# Shaping a nanobody against ribosomal protein uL22

The target is large ribosomal subunit protein uL22 from Leptospira biflexa serovar Patoc: MMEAKAVGKHLRISARKARLVADEVRGYDYKEAIDILRFTNKAASSMIINLLNSAVANAIQMNESLDPNSLFVKKIYVDDGPIMKRFRPRARGRASRIRKRLSHITVVVSEIEKKVS

The starting binder is a nanobody: QVQLQESGGGLVQPGGSLRLSCTASESISNIYRMGWYRQISGKERELVARIQIGNGRIDYSDSVKGRFTITRDNTKNTVYLQMNSLKRGDTAVYYCNALVERGLPLQYIWGQGTQVTVSS

This is the structural model for those sequences.
């Protein structure tokens, strides 16, 4: 198996916002994707960097001689997670509900074969 | 057994235009990336333009931005490179390139190359 996966579940970001960032890096090499994300000042950027690094670590565990620079971001997709319901205390003992959308992000990296002439 | 069929090269004067095309063989079913690299005499092969098939994003080298345009015909597995405002420094062999899946690992495949010469 020359593919590896990482999944971030219940991430504190809406799927819409996460997809905007995920779309920026789909189909890039691992190093290119990290470079793009480092200059993307969005909350999802750090989450996706962490997932890419996890997927690469998983790939290296499967094949210790793997060159991380040969890895390609084959899939990245975002699923809607549950809505997190929170109570926010208010003055005079009143509470209100706040809805926070969560998401799940899946990253798959695949090895690109070194060039054969 | 040609996997990528290139056409459109030739001789052109400075300031002129050429349009390259590259068609992937029907036997290639999973293409993730297509584009062109070029090799200027005495230099290593360098990226010119590429398109990520899955999301349509396009990357150009700085040396061709604003002058070259890559487009794709989804119905024919074909990409085109419109090269405008050509300069003598654009003289090179232009290679079509694709990242494909025929099992794992993924592979780059290359065309035979087409010569572009910009000369008065």

The target site spans helical D23, E24 and E32, loop residues R26 to D29, strand residues F72 and K74, and both ends of the chain. Numbering is sequential along each chain, with no antibody scheme.

All structures and binding effects here are computed, not measured. Each step changes the incumbent, the best design so far.

## Y32Q and E101V

Q: What's the binding verdict on Y32Q with E101V?

A: Unfavorable: much weaker predicted binding. In the binder, CDR1's Y32 rests against target F72 and K74, while CDR3's E101 forms a salt bridge with that same lysine. The variant has no reliable pose, perhaps because it gives up both the ring and the charge around K74.

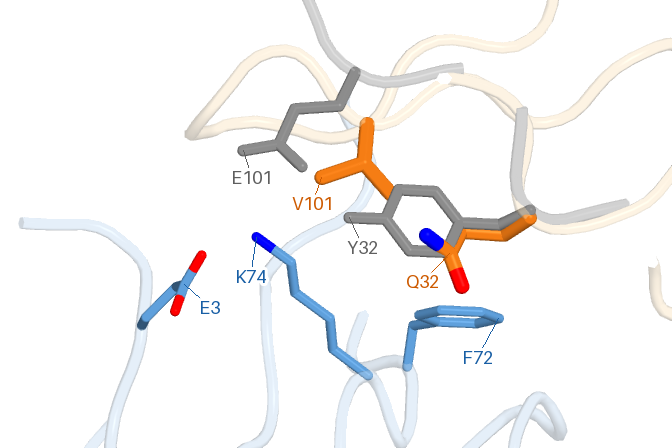
Y32Q and E101V overlaid on the incumbent's pose near target F72 and K74, with old side chains gray, new ones orange and target residues blue. Here and below, any dashes link polar atoms that lie close in one sampled model; the text follows the consensus of the predictions, so the two can differ.

## N55L, R57K, E101N and L106M

Q: What happens to affinity when N55L, R57K, E101N and L106M are introduced?

A: Predicted affinity falls sharply. In CDR2, binder N55 hydrogen-bonds to the target backbone at D23 and R26, and R57 pairs with target E24. In CDR3, E101N removes a charge and L106M alters a contact with target F72, S110 and I112. The variant cannot be placed confidently, and no single change can be blamed.

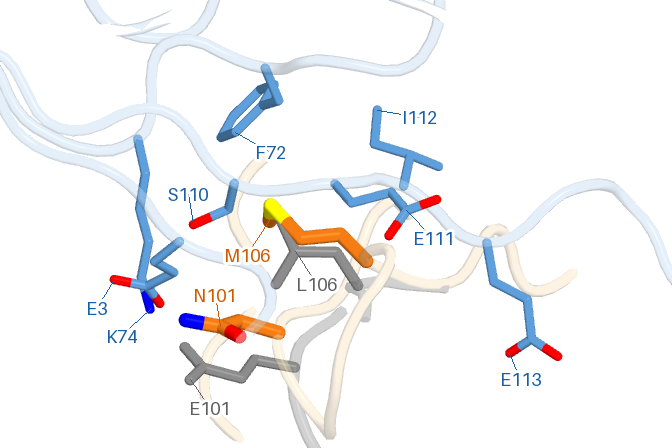
L106M and E101N overlaid near target F72, K74 and I112.

## Y32R and L104V

Q: Do Y32R and L104V make the binder bind better?

A: No, it is predicted to bind far worse, with no dependable pose. Arginine at binder position 32 would put a positive charge beside target K74, a plausible source of repulsion. Valine also shortens the CDR3 side chain that touches target E3.

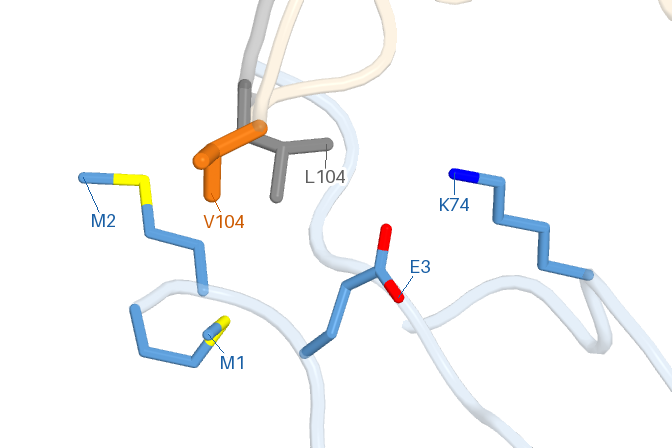
L104V overlaid near target M1, M2 and E3.

## L106E and Y108P

Q: What's the verdict on L106E with Y108P?

A: Unfavorable: modelled binding is much weaker, and the pose is uncertain. Both CDR3 residues lie against target I112, and L106 also hydrogen-bonds through its backbone to target E111 and E113. Glutamate probably suits this greasy patch poorly, and proline may distort the adjoining backbone.

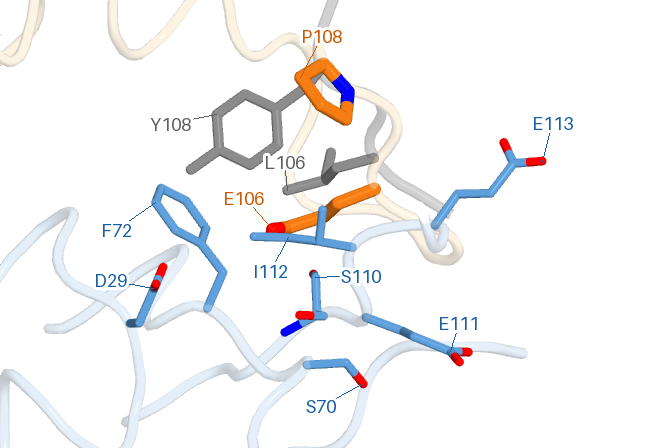
L106E and Y108P overlaid near target F72 and I112.

## L99W, E101W, L106I and Y108F

Q: How does affinity respond to L99W, E101W, L106I and Y108F?

A: Computed affinity drops steeply, and no clear pose emerges. Binder L99, L106 and Y108, all in CDR3, gather around target I112. Their replacements are hydrophobic, but tryptophan's bulk or isoleucine's branching may not fit. E101W also removes the charge that pairs with target K74.

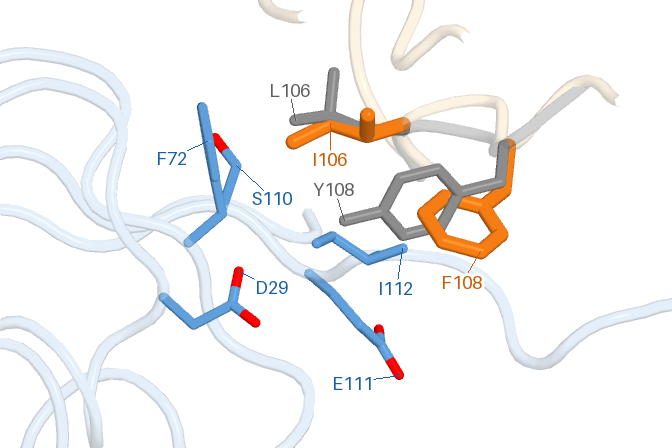
L106I and Y108F overlaid near target F72 and I112.

## R33N and E101D

Q: Do R33N and E101D improve binding?

A: No, predicted binding is far worse, without a settled pose. Binder R33, in CDR1, bridges to target D29, hydrogen-bonds to the backbone of G27 and touches F72. Asparagine lacks its charge and reach, while aspartate at binder position 101 may fall short of target K74.

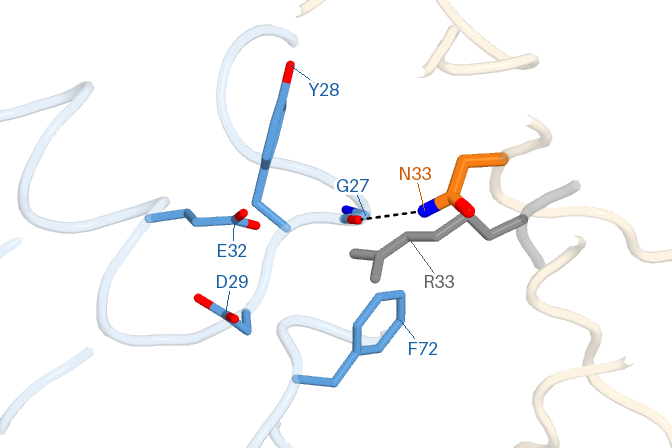
R33N near target G27, D29 and F72.

## Y32A, D59N, L104F and Y108H

Q: What's the verdict on Y32A, D59N, L104F and Y108H?

A: Unfavorable: much weaker binding is expected. Alanine removes the binder ring beside target F72 and K74, and D59N neutralizes CDR2's hydrogen-bond partner for target Y28. The CDR3 changes alter contacts with target E3 and I112. With no trustworthy pose, these effects cannot be separated.

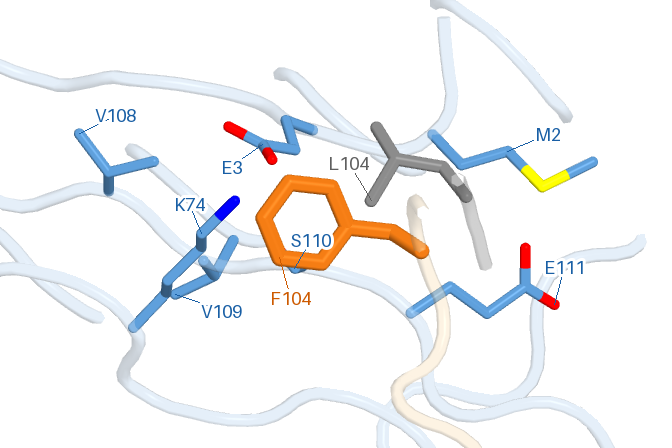
L104F overlaid near target M2, E3 and K74.

## N55L and Q107L

Q: What happens to affinity with N55L and Q107L?

A: Predicted affinity rises, and this becomes the incumbent. Binder L55 gives up asparagine's hydrogen bonds and only grazes target D23 and R26. In CDR3, L107 still lies against target E113 but loses glutamine's hydrogen bond. Binder Q52 newly touches target G27.

Those hydrogen bonds appear dispensable, though the contacts don't readily explain the gain. N55L also featured in an earlier losing step, so a change can fare differently in different company.

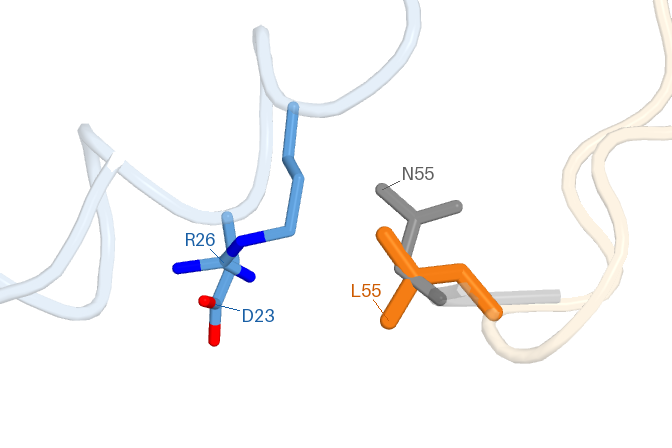
N55L near target D23 and R26.

## L104F and L107D

Q: Do L104F and L107D strengthen binding?

A: No, modelled binding is far weaker and the pose unreliable. Binder L104 touches target M1 and E3, where a rigid ring may fit badly. Aspartate at binder position 107 would bring a like charge toward target E113.

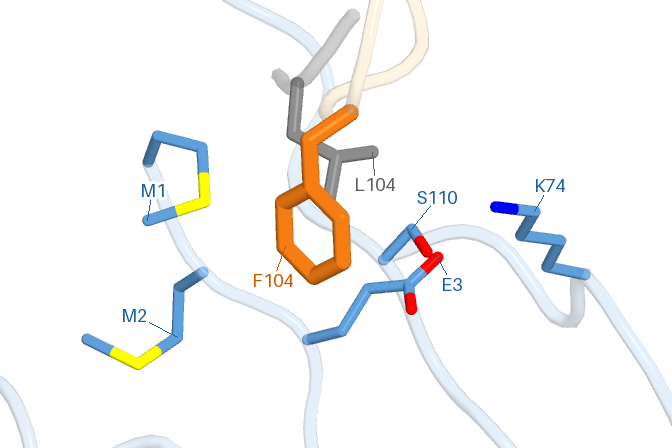
L104F overlaid near target M1 and E3.

## R33D and L107I

Q: What's the verdict on R33D with L107I?

A: Unfavorable: much weaker predicted binding, with no convincing pose. In the incumbent, R33 forms salt bridges with target D29 and E32, so reversing its charge probably turns attraction into repulsion. The subtler L107I, beside target E113, cannot be judged separately.

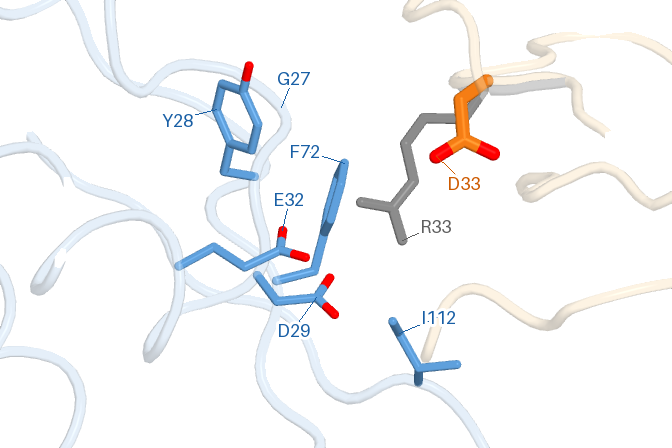
R33D overlaid near target D29 and E32.

## L99E and P105F

Q: How does affinity respond to L99E and P105F?

A: Computed affinity falls a long way, and the placement is uncertain. L99E puts a charge against hydrophobic target F72 and I112, which is probably costly. P105F swaps a compact CDR3 proline, touching target M1, E111 and E113, for a large ring.

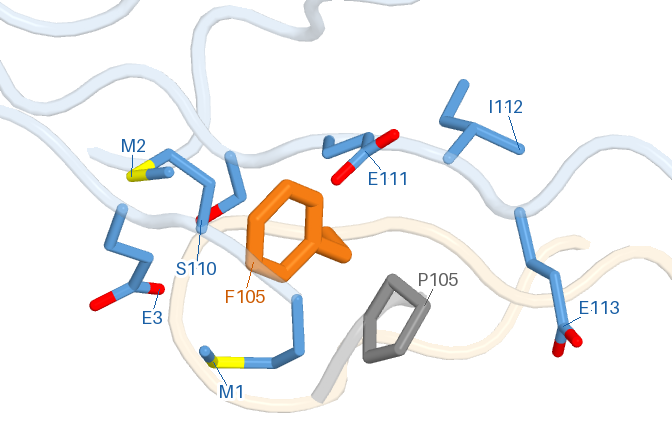
P105F overlaid near target M1, E111 and E113.

## Q52L and Y108E

Q: Do Q52L and Y108E make the binder bind better?

A: Yes, predicted binding goes up, giving a new incumbent. In CDR2, L52 keeps glutamine's contact with target Y28 but drops its hydrogen bond and its contact with G27. Binder R50 now meets that tyrosine too. Position 108 trades contact with target I112 for backbone hydrogen bonds to target E113 and K115.

Binder R33 loses its links to target G27 and E32, so closer backbone pairing and nonpolar cover for Y28 may be compensating.

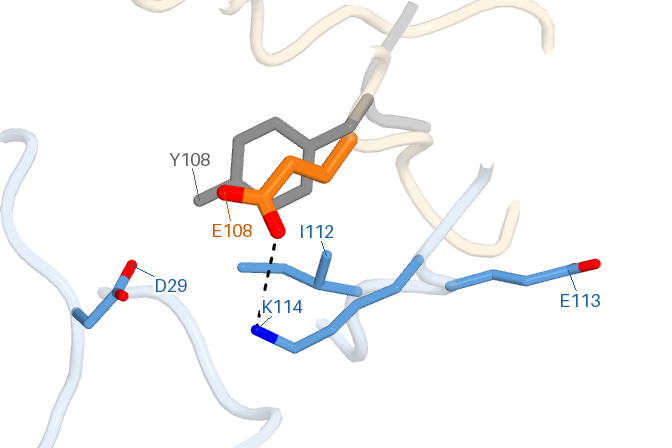
Y108E near target I112, E113 and K114.

## R33Y, P105I, L106M and L107F

Q: What's the verdict on R33Y, P105I, L106M and L107F?

A: Unfavorable: binding is expected to be much weaker, and no firm pose is found. Tyrosine cannot keep binder R33's salt bridge to target D29. The other changes reshape the CDR3 stretch running along target E111 to E113, so either region could be responsible.

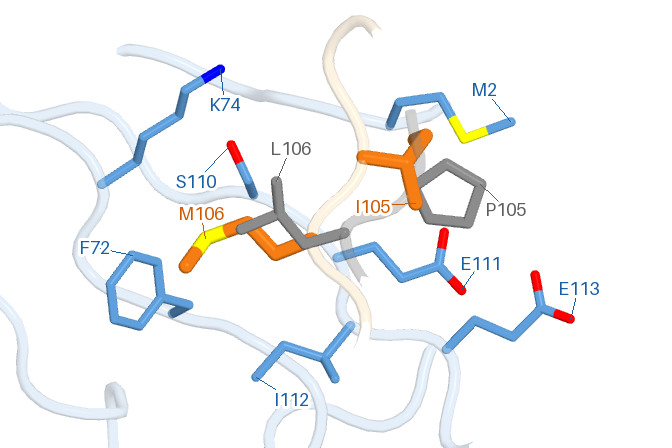
L106M and P105I overlaid near target F72, E111 and E113.

## L52I and E108Y

Q: What happens to affinity with L52I and E108Y?

A: Predicted affinity falls. Binder I52 touches target G27 as well as Y28, and R33 regains its hydrogen bond to G27. The restored Y108 returns to target I112 and loses the backbone bonds with E113 and K115. This suggests that the pairing is worth more than the ring contact, although L52I may contribute.

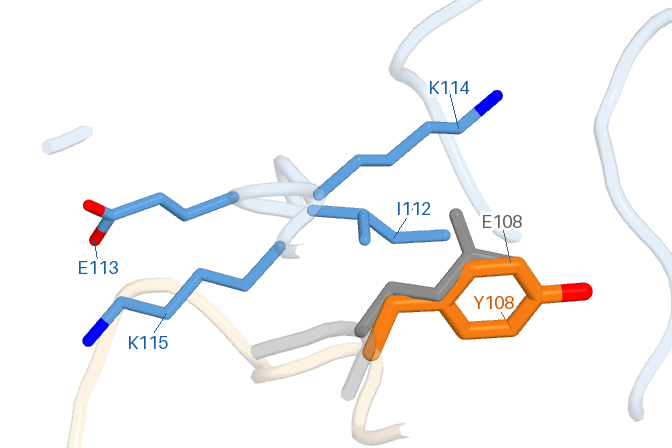
E108Y near target I112, E113 and K115.

## R50E and L104W

Q: Do R50E and L104W improve binding?

A: No, modelled binding is far worse. CDR2's R50 bridges to target E32 and touches Y28, whereas E50 makes no lasting contact, plausibly because E32 repels it. Binder D59 also stops resting against Y28. W104 touches target M1 and M2, where leucine touched M2 and E3. New contacts from binder R57 to target E24's backbone, and binder E108 to target K114, do not compensate.

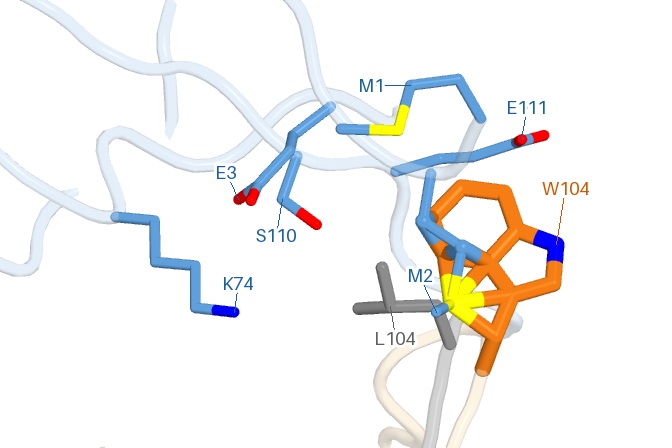
L104W near target M1, M2 and E3.

## R33Y and I109Q

Q: What's the verdict on R33Y with I109Q?

A: Unfavorable: much weaker computed binding, with an unresolved pose. CDR3's I109 only brushes target K115 and S117, so losing the salt bridge from binder R33 to target D29 is the likelier cause. That fits every replacement tried at position 33.

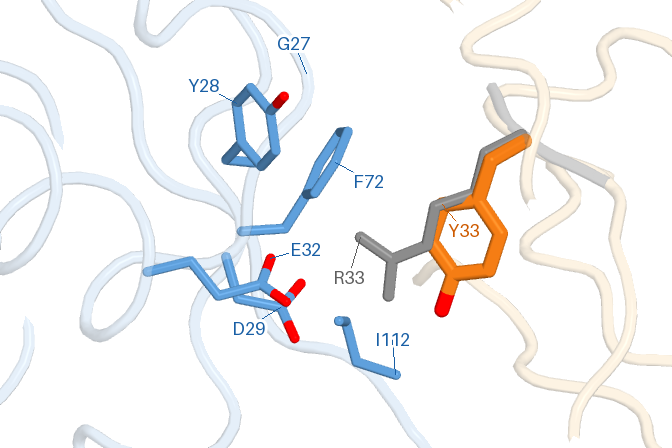
R33Y overlaid near target G27, D29 and E32.

## R57Y and E108N

Q: How does affinity respond to R57Y and E108N?

A: Predicted affinity drops sharply, and the pose is doubtful. Binder R57 pairs with target E24 and lies against Y28, and tyrosine cannot supply its charge. Binder E108 bonds through its backbone, which asparagine could do in principle, though its conformational preferences differ.

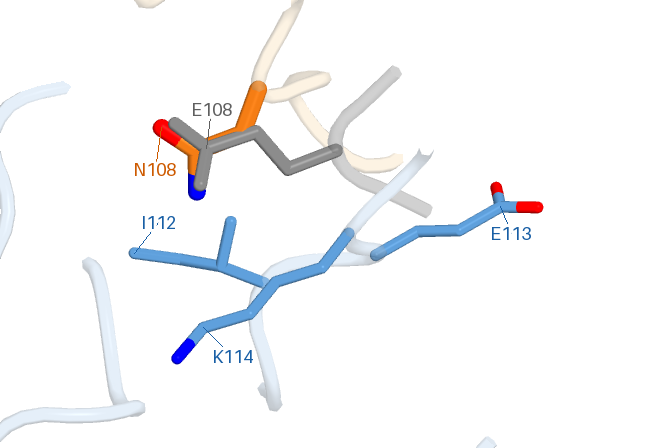
E108N near target I112, E113 and K114.

## G54E, I58L, L104S and P105K

Q: Do G54E, I58L, L104S and P105K strengthen binding?

A: Yes, predicted binding goes up, and all are kept. In CDR2, E54 forms a salt bridge with target R26 where glycine had no steady contact, while position 58 stays off the interface. S104 exchanges leucine's contacts with target M2 and E3 for a backbone hydrogen bond to M1. K105 leaves target E111 but stays against E113, without a salt bridge.

Binder R33 regains target G27, E101 touches target M1, and L107 reaches target K115. Backbone bonds from binder L106 to target E111 and binder E108 to target K115 disappear. The new charge pair is a plausible contributor, but nothing isolates it.

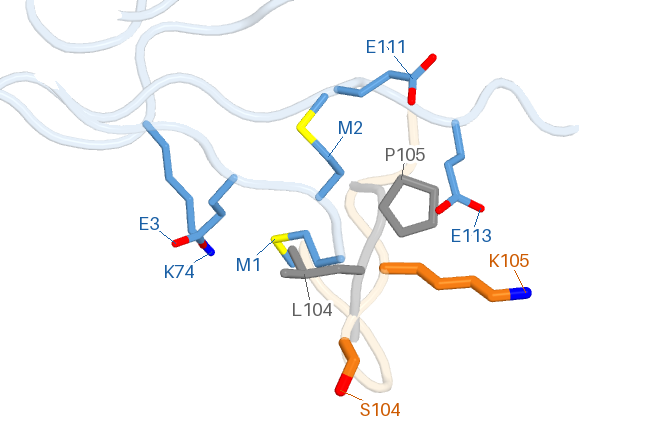
P105K and L104S near target M1, E111 and E113.

## What this target wants

The best design carries Q52L, G54E, N55L, I58L, L104S, P105K, Q107L and Y108E. It has a confidently modelled interface and is predicted to bind far better than the start.

Its sequence is: QVQLQESGGGLVQPGGSLRLSCTASESISNIYRMGWYRQISGKERELVARILIELGRLDYSDSVKGRFTITRDNTKNTVYLQMNSLKRGDTAVYYCNALVERGSKLLEIWGQGTQVTVSS

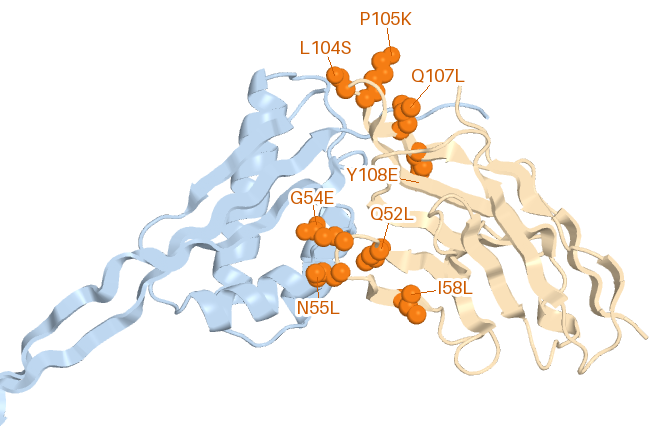
The final complex, with the target pale blue, the binder pale orange and changed side chains as orange spheres.

Because changes always came in groups, the lessons for single positions are inferences. The predictions favor matching charges: binder R33, R50 and R57 face target D29, E32 and E24, while binder E54 and E101 face target R26 and K74.

They also favor shape-matched nonpolar contacts, with binder L99 and L106 on target F72 and I112, and aromatic Y32 on target F72 and K74. Binder L52 and the hydrogen-bonding D59 attend to target Y28. CDR3 does well with backbone pairing to the target's ends, through a small serine at 104 and through L106. Leucine is accommodated at binder positions 55 and 107, and glutamate is preferred to tyrosine at 108 in the combinations tried.

The predictions argue against removing or reversing the paired charges, putting acids on the F72 and I112 patch, and placing bulky rings at binder positions 99, 104 or 105.